Engineer: The target is a BrnT family toxin from Pseudomonadota.

Target sequence: MEIEFDPAKDEINREKHGASLALAEDVLSDPGRIDLVDTRIDYSEDRTVTYGRVKGRVWVCVFTRRGSAYRPISGRKANDRETKRYHDTPR

Starting minibinder sequence: SIIELLYEFADKVNEEEPDSLEEMNRYMSDFLEKYSGVDFPDSVYRVLDGENFEELVKRLGAEPDMYAGIMINVLYFLINDIHEAQ

A model of the two together, with the target as the first chain:
């Protein structure tokens, strides 16, 4: 898979969430990942959210796609309720 | 900046984890009232709208314990859009 991101957004993510946007590759590689499509209130945008486990912790990446490339715009730790849902969802 | 204010709101939602439409609406209304002197872009008002949020969570089939996470994700898309427009 191909991942591209803005270095300025990467710095913001490191400061705010303690992780590089490069984490998105690990999140997207989780075979148990949960993908949410069309999470915008305004229907004009094609955006995705992925919940994936990386080294025992559930992370949430929000990103857009450009052709075959994924463009992460943030990556944060899942909260307790999101983590429980990740583990409790049959798949 | 508008971006900093939106991060402030996302942090509040993450800390308080509102889990009903009424509670989420109250947080959105309180934020907009607190910053009523700020001329936000239209996209901010569309995101911070109780009917729009209700439609979103219904479309996603979300249980109330996911409302906070969903709002946080939407806010990060909004922040990115505003950042890209600068």

Analyst: All structures and outcomes here are computed predictions, not measurements, and real binding may differ.

Engineer: Would proline in place of the binder's Asp19, with asparagine in place of Phe77, be a gain or a loss for predicted binding?

Analyst: A predicted loss, so the starting design remains our template. Phe77 lies against the target's Arg47, Val49, Val62, Phe63 and Ile73, while asparagine keeps only Arg47. Proline gives up a salt bridge to target Arg81. Uncovering that largely hydrophobic patch probably hurts, but the two effects cannot be separated.

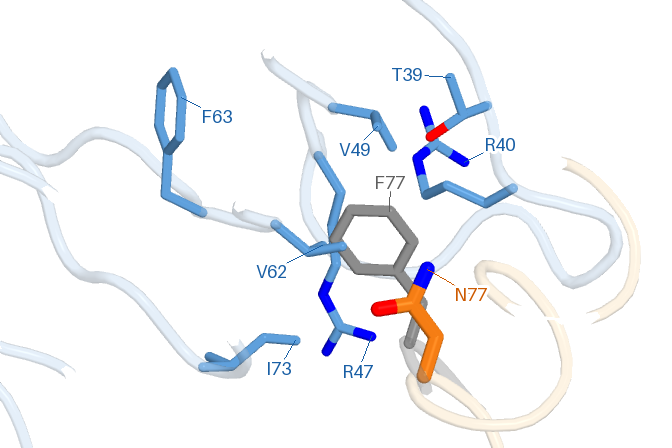
Asparagine in place of Phe77 near target Arg47, Val49, Val62 and Ile73, with the old side chain gray, the new one orange and target residues blue. These views use one predicted model apiece and draw its polar contacts as dashes; the text goes by what most predictions agree on, which may be fewer bonds.

Engineer: Would weaker binding be predicted with glutamate in place of Tyr76?

Analyst: No, better binding is predicted, and this becomes the template. Glutamate keeps tyrosine's hydrogen bond to target His17 and adds one to target Ser74. Its negative charge may also suit the target's nearby Lys16 and Arg76.

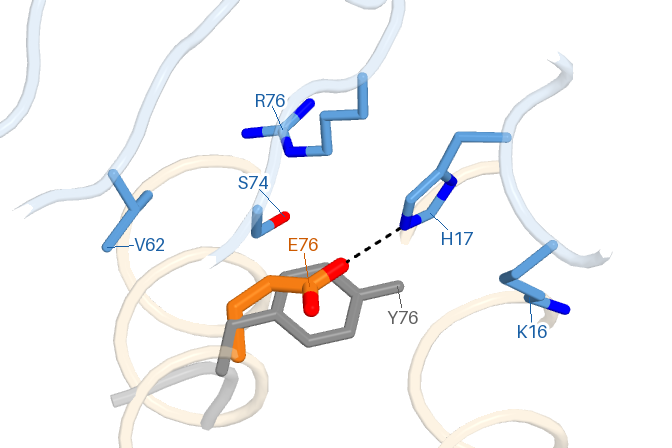
Glutamate in place of Tyr76, near target Lys16, His17, Ser74 and Arg76.

Engineer: Quick check on tyrosine in place of Glu76 and histidine in place of Asn80: gain, loss, or wash?

Analyst: A large predicted loss. The hydrogen bond to target Ser74 disappears, though histidine still bonds to target Lys9 and touches Ile73. Undoing the previous gain probably accounts for some of the drop.

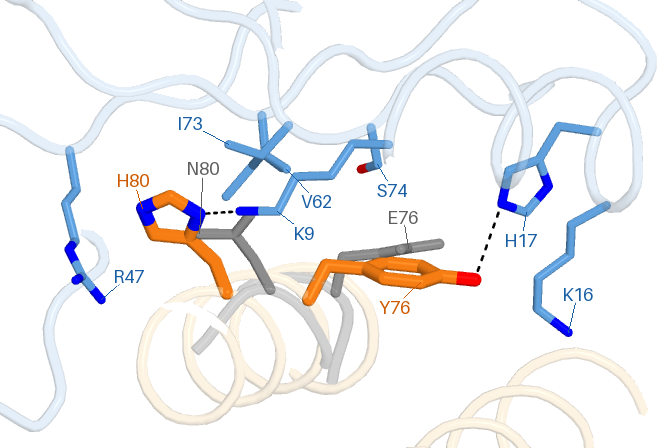
Tyrosine in place of Glu76 and histidine in place of Asn80, near target Lys9, His17 and Ser74.

Engineer: Does alanine in place of Leu56, with tyrosine in place of both Glu76 and Asn80, compromise modelled binding?

Analyst: Yes, severely, in the prediction. Alanine hardly reaches target Ile41, where leucine rests. The tyrosines lie against the target but forfeit hydrogen bonds to its Ser74 and Lys9, suggesting that bulk does not make up for those polar contacts.

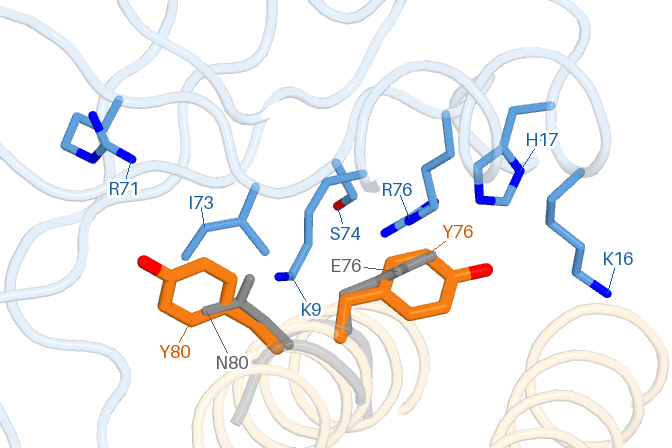
Tyrosine in place of both Glu76 and Asn80, near target Lys9, His17, Ile73 and Ser74.

Engineer: Take tyrosine in place of Glu76, aspartate in place of Asn80 and glutamate in place of His83. A gain or a loss?

Analyst: A large loss is expected. Asp80 forms salt bridges with the target's Lys9, Arg47 and Arg71, and Glu83 also pairs with Lys9, but the Ser74 hydrogen bond goes again. Extra salt bridges do not guarantee improvement, perhaps because charged groups are costly to remove from water.

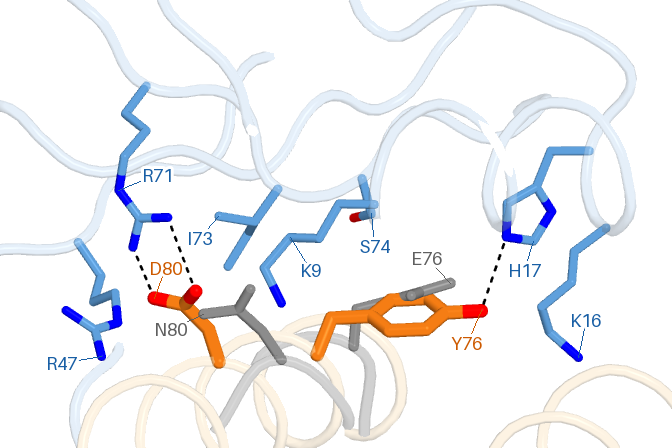
Aspartate in place of Asn80 and tyrosine in place of Glu76, near target Lys9, Arg47, Arg71 and Ser74.

Engineer: Is the variant with tyrosine in place of Asp65 expected to bind less well than the template?

Analyst: Yes, weaker binding is predicted. Aspartate's salt bridge to target Arg85 gives way to a ring lying against Arg81 and Arg85. These arginines seem to prefer an acidic partner here.

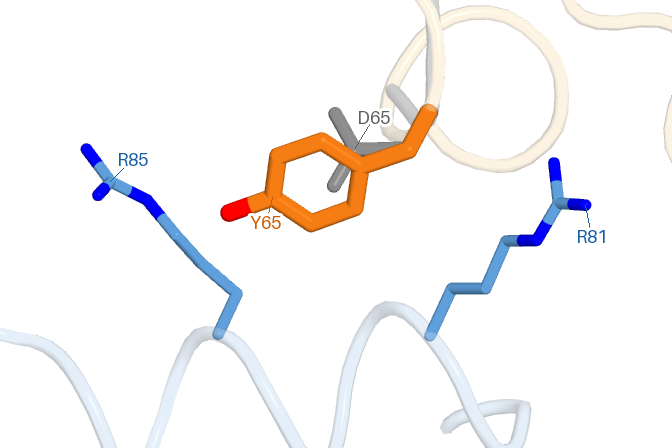
Tyrosine in place of Asp65, near target Arg81 and Arg85.

Engineer: Leucine in place of His83: gain, loss, or wash?

Analyst: A computed gain, and it joins the template. Histidine leans on target Lys9, whereas leucine meets target Ile12. Pairing two hydrophobic side chains plausibly explains the benefit.

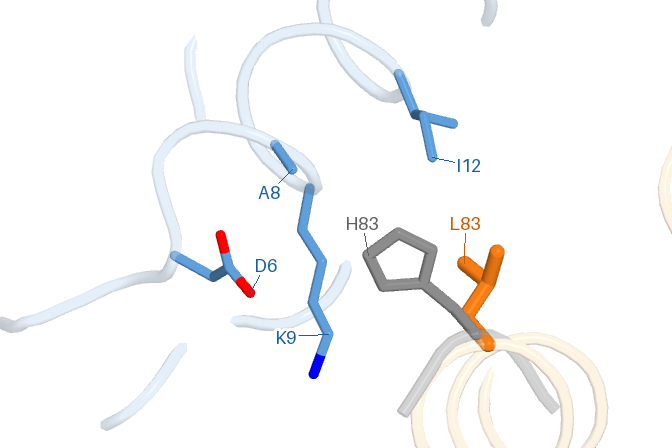
Leucine in place of His83, near target Lys9 and Ile12.

Engineer: Is isoleucine in place of Met24 expected to compromise binding?

Analyst: No, it is predicted to match the template, which keeps methionine. Neither side chain makes lasting contact with the target from this position in the binder's second helix.

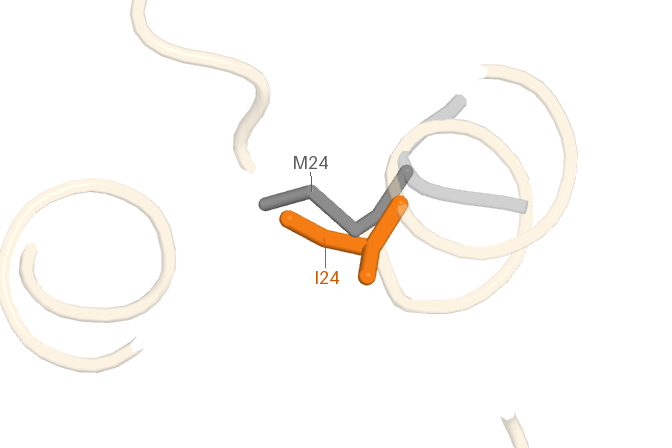
Isoleucine in place of Met24, with no target residue close enough to draw.

Engineer: Would leucine in place of Arg59, with tryptophan in place of Asn80, be a gain or a loss?

Analyst: A predicted loss. Leucine replaces a like-charge approach to target Arg40 with packing, which looks helpful. Tryptophan, however, covers the target's Lys9 and Ile73 without asparagine's hydrogen bond to Lys9. That may be the cost, though this round cannot isolate it.

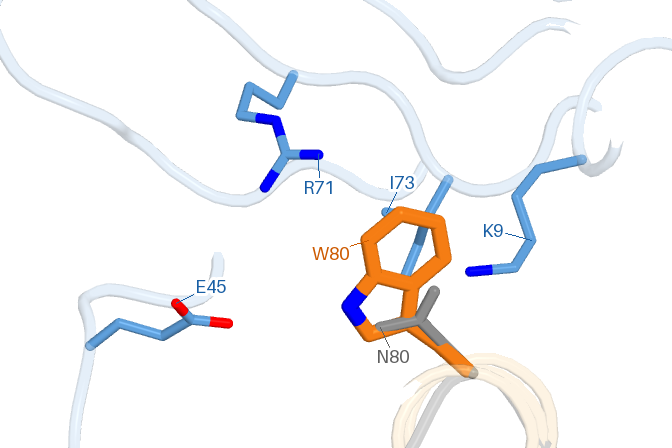
Tryptophan in place of Asn80, near target Lys9 and Ile73.

Engineer: Would weaker binding be predicted with tyrosine in place of Leu56?

Analyst: No, comparable binding is expected, and leucine stays. It only grazes the target's Asp38 and Arg40, while tyrosine rests on Asp38 and hydrogen bonds to it. The added contact brings no evident advantage.

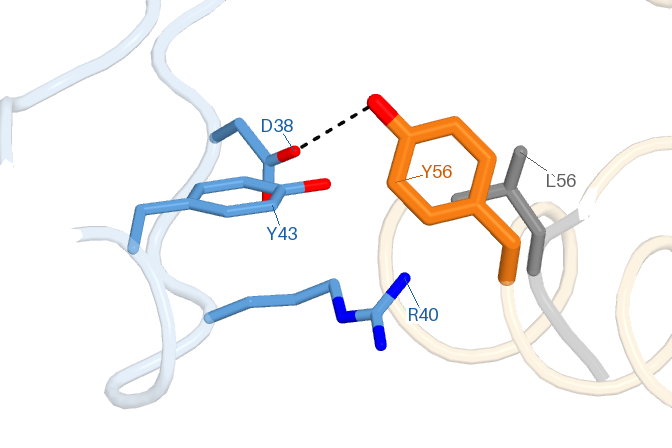
Tyrosine in place of Leu56, near target Asp38, Arg40 and Tyr43.

Engineer: Quick check on leucine in place of Asn73: gain, loss, or wash?

Analyst: A large modelled loss. From the binder's fifth helix, Asn73 sits against the target's Val49 and Val62 while hydrogen bonding to its Tyr51 and Arg76. Leucine retains only Val49. Although similar in size, it has no polar group, and probably leaves those two partners unsatisfied.

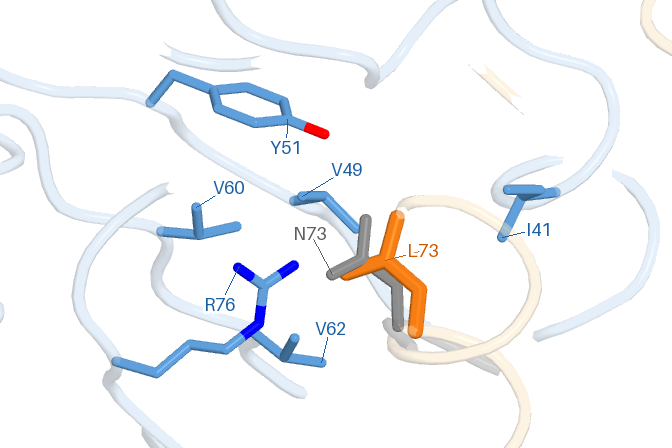
Leucine in place of Asn73, near target Val49, Tyr51, Val62 and Arg76.

Engineer: Does threonine in place of Asp81 compromise computed binding?

Analyst: Yes, it is predicted to. Threonine removes a negative charge near target Glu45 and just brushes Arg47, which does not explain the drop. Asp81 pairs with target Arg47 in the starting model, so that attraction may still matter.

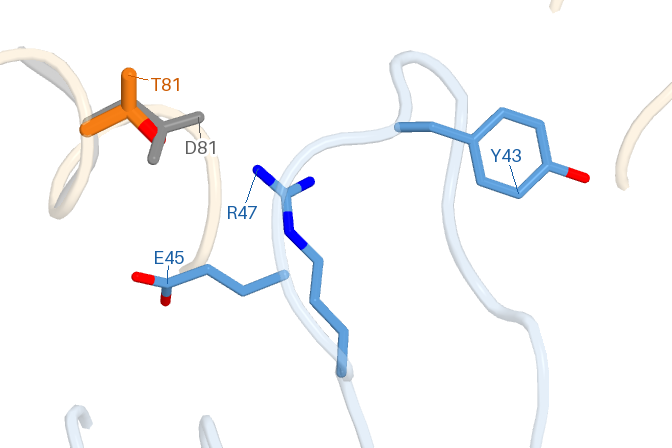
Threonine in place of Asp81, near target Glu45 and Arg47.

Engineer: Would methionine in place of Arg59 be a gain or a loss?

Analyst: Neither, by prediction, so arginine stays. Methionine settles against target Arg40 and removes the neighboring positive charge, suggesting that this repulsion is not much of a limitation.

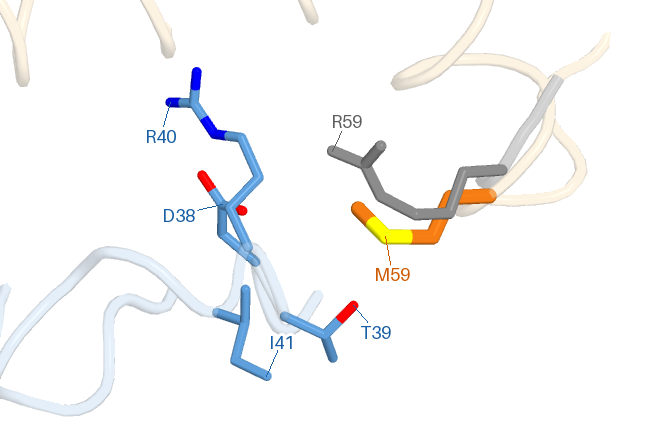
Methionine in place of Arg59, near target Asp38 and Arg40.

Engineer: Is the variant with threonine in place of Asn80 expected to bind less well than the template?

Analyst: Yes, much weaker binding is predicted. Threonine touches the target's Lys9 and Ile73, but the hydrogen bond to Lys9 is lost, as is binder Glu84's salt bridge to that lysine. This lone substitution shows that position 80 matters, probably through the polar network around Lys9. Threonine's branching also tends to suit helices poorly.

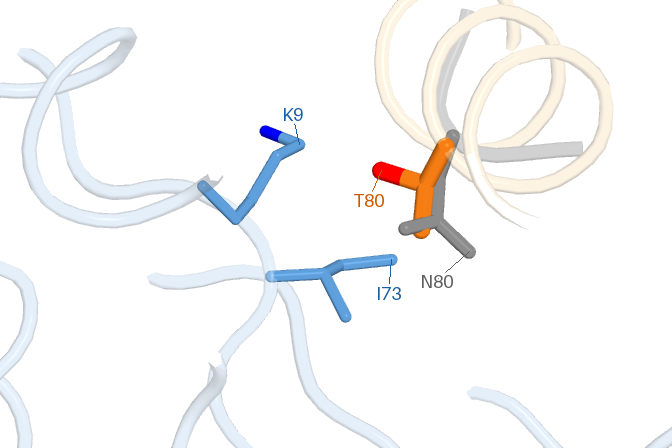
Threonine in place of Asn80, near target Lys9 and Ile73.

Engineer: Phenylalanine in place of Tyr7, serine in place of Asp49 and histidine in place of Leu83: gain, loss, or wash?

Analyst: A predicted wash, leaving the template unchanged. Phe7 keeps the contact with target Lys16 and adds Ile12, while position 49 has no stable target contact either way. His83 here touches Ile12 as leucine does. That, or help from Phe7, might explain why reversing an earlier gain costs nothing overall.

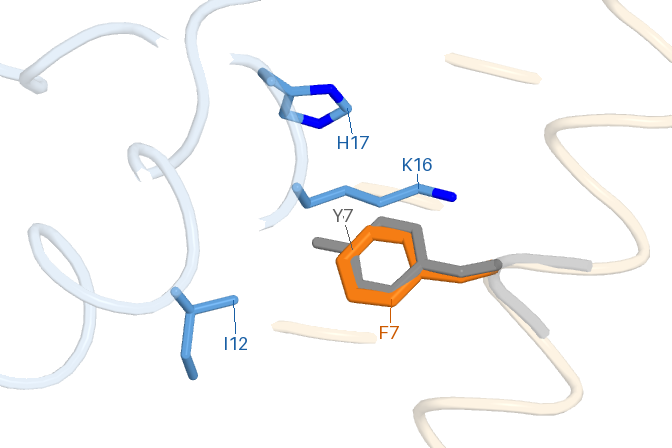
Phenylalanine in place of Tyr7, near target Ile12, Lys16 and His17.

Engineer: Does glutamine in place of Glu17, with methionine in place of Leu60, compromise modelled binding?

Analyst: No, it is a predicted improvement, and both enter the template. In a binder loop, Gln17 gives up the salt bridge to target Arg81 but keeps the packing and backbone hydrogen bond there. It also touches target Asn79 and hydrogen bonds to Asp80, which may prefer a neutral amide to another acid. Position 60 only skims the target, at Val37 before and Leu36 and Asp38 after. Neither substitution can be credited alone.

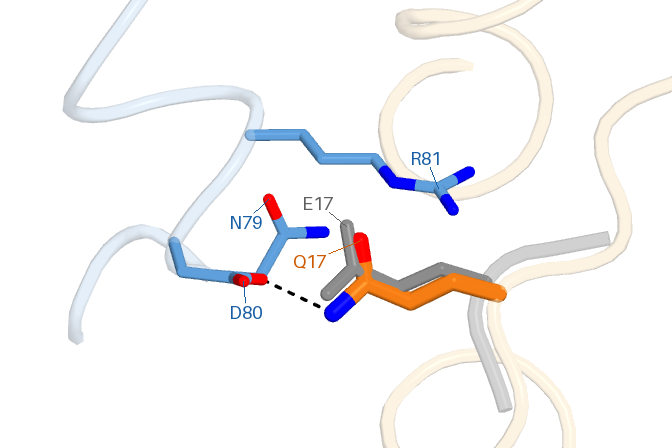
Glutamine in place of Glu17, near target Asn79, Asp80 and Arg81.

Engineer: Take phenylalanine in place of Tyr45, leucine in place of Asn52 and aspartate in place of Glu63. A gain or a loss?

Analyst: An expected gain, and all three are kept. Leu52 reaches target Ile41, where the template's asparagine has no steady hold. Asp63 forms a salt bridge with target Arg85, which glutamate scarcely touches, and binder Asp65 shifts its bridge from Arg85 to Arg81. Position 45 stays off the interface. Both hydrophobic packing and charge pairing may contribute.

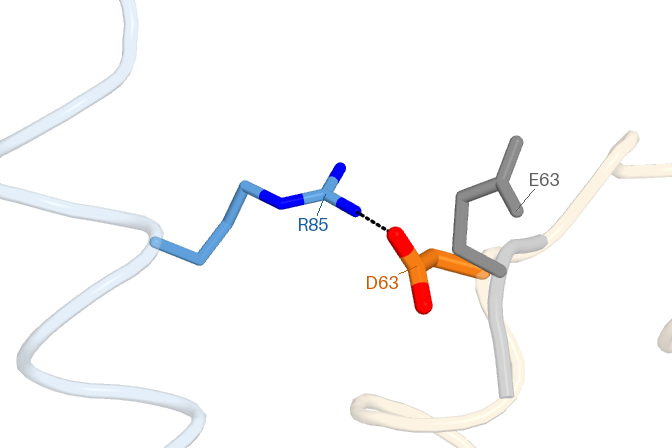
Aspartate in place of Glu63, near target Arg85.

Engineer: Which design comes out best overall?

Analyst: That last template, which is predicted to bind far better than the start. It carries Gln17, Phe45, Leu52, Met60, Asp63, Glu76 and Leu83.

Its sequence: SIIELLYEFADKVNEEQPDSLEEMNRYMSDFLEKYSGVDFPDSVFRVLDGELFEELVKRMGADPDMYAGIMINVLEFLINDILEAQ

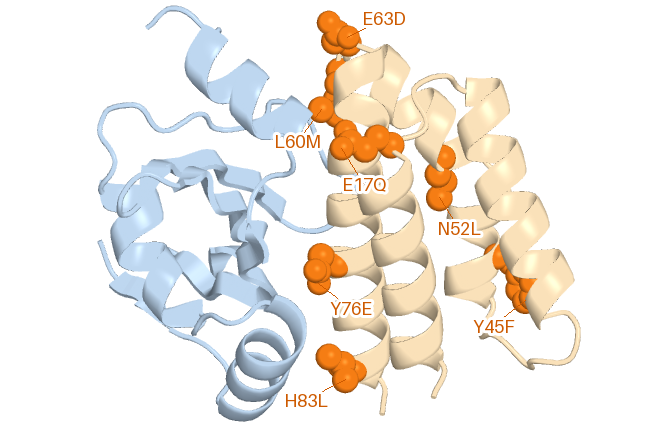
The whole final complex, with the target pale blue, the binder pale orange and side chains that differ from the start as orange spheres.

Engineer: What does this target want from a binder?

Analyst: The predictions favor a fifth helix that combines compact polar groups with hydrophobic packing. Single substitutions support Asn73 facing the target's Tyr51 and Arg76, Glu76 facing its His17 and Ser74, Asn80 facing its Lys9, Asp81 near its Arg47, and Leu83 on its Ile12. Phe77 covers the target's Val49, Val62 and Ile73, though its support comes from a paired change.

Around that core, they favor an acid at binder position 65, beside the target's Arg81 and Arg85. The binder's Asp63, Gln17 and Leu52 also look useful, but only as parts of combined substitutions. Binder positions 24, 56 and 59 tolerate the single changes tried without benefiting. The predictions argue against trading the core's hydrogen bonds for bulk, shrinking its aromatic anchor, or assuming that more salt bridges mean tighter binding.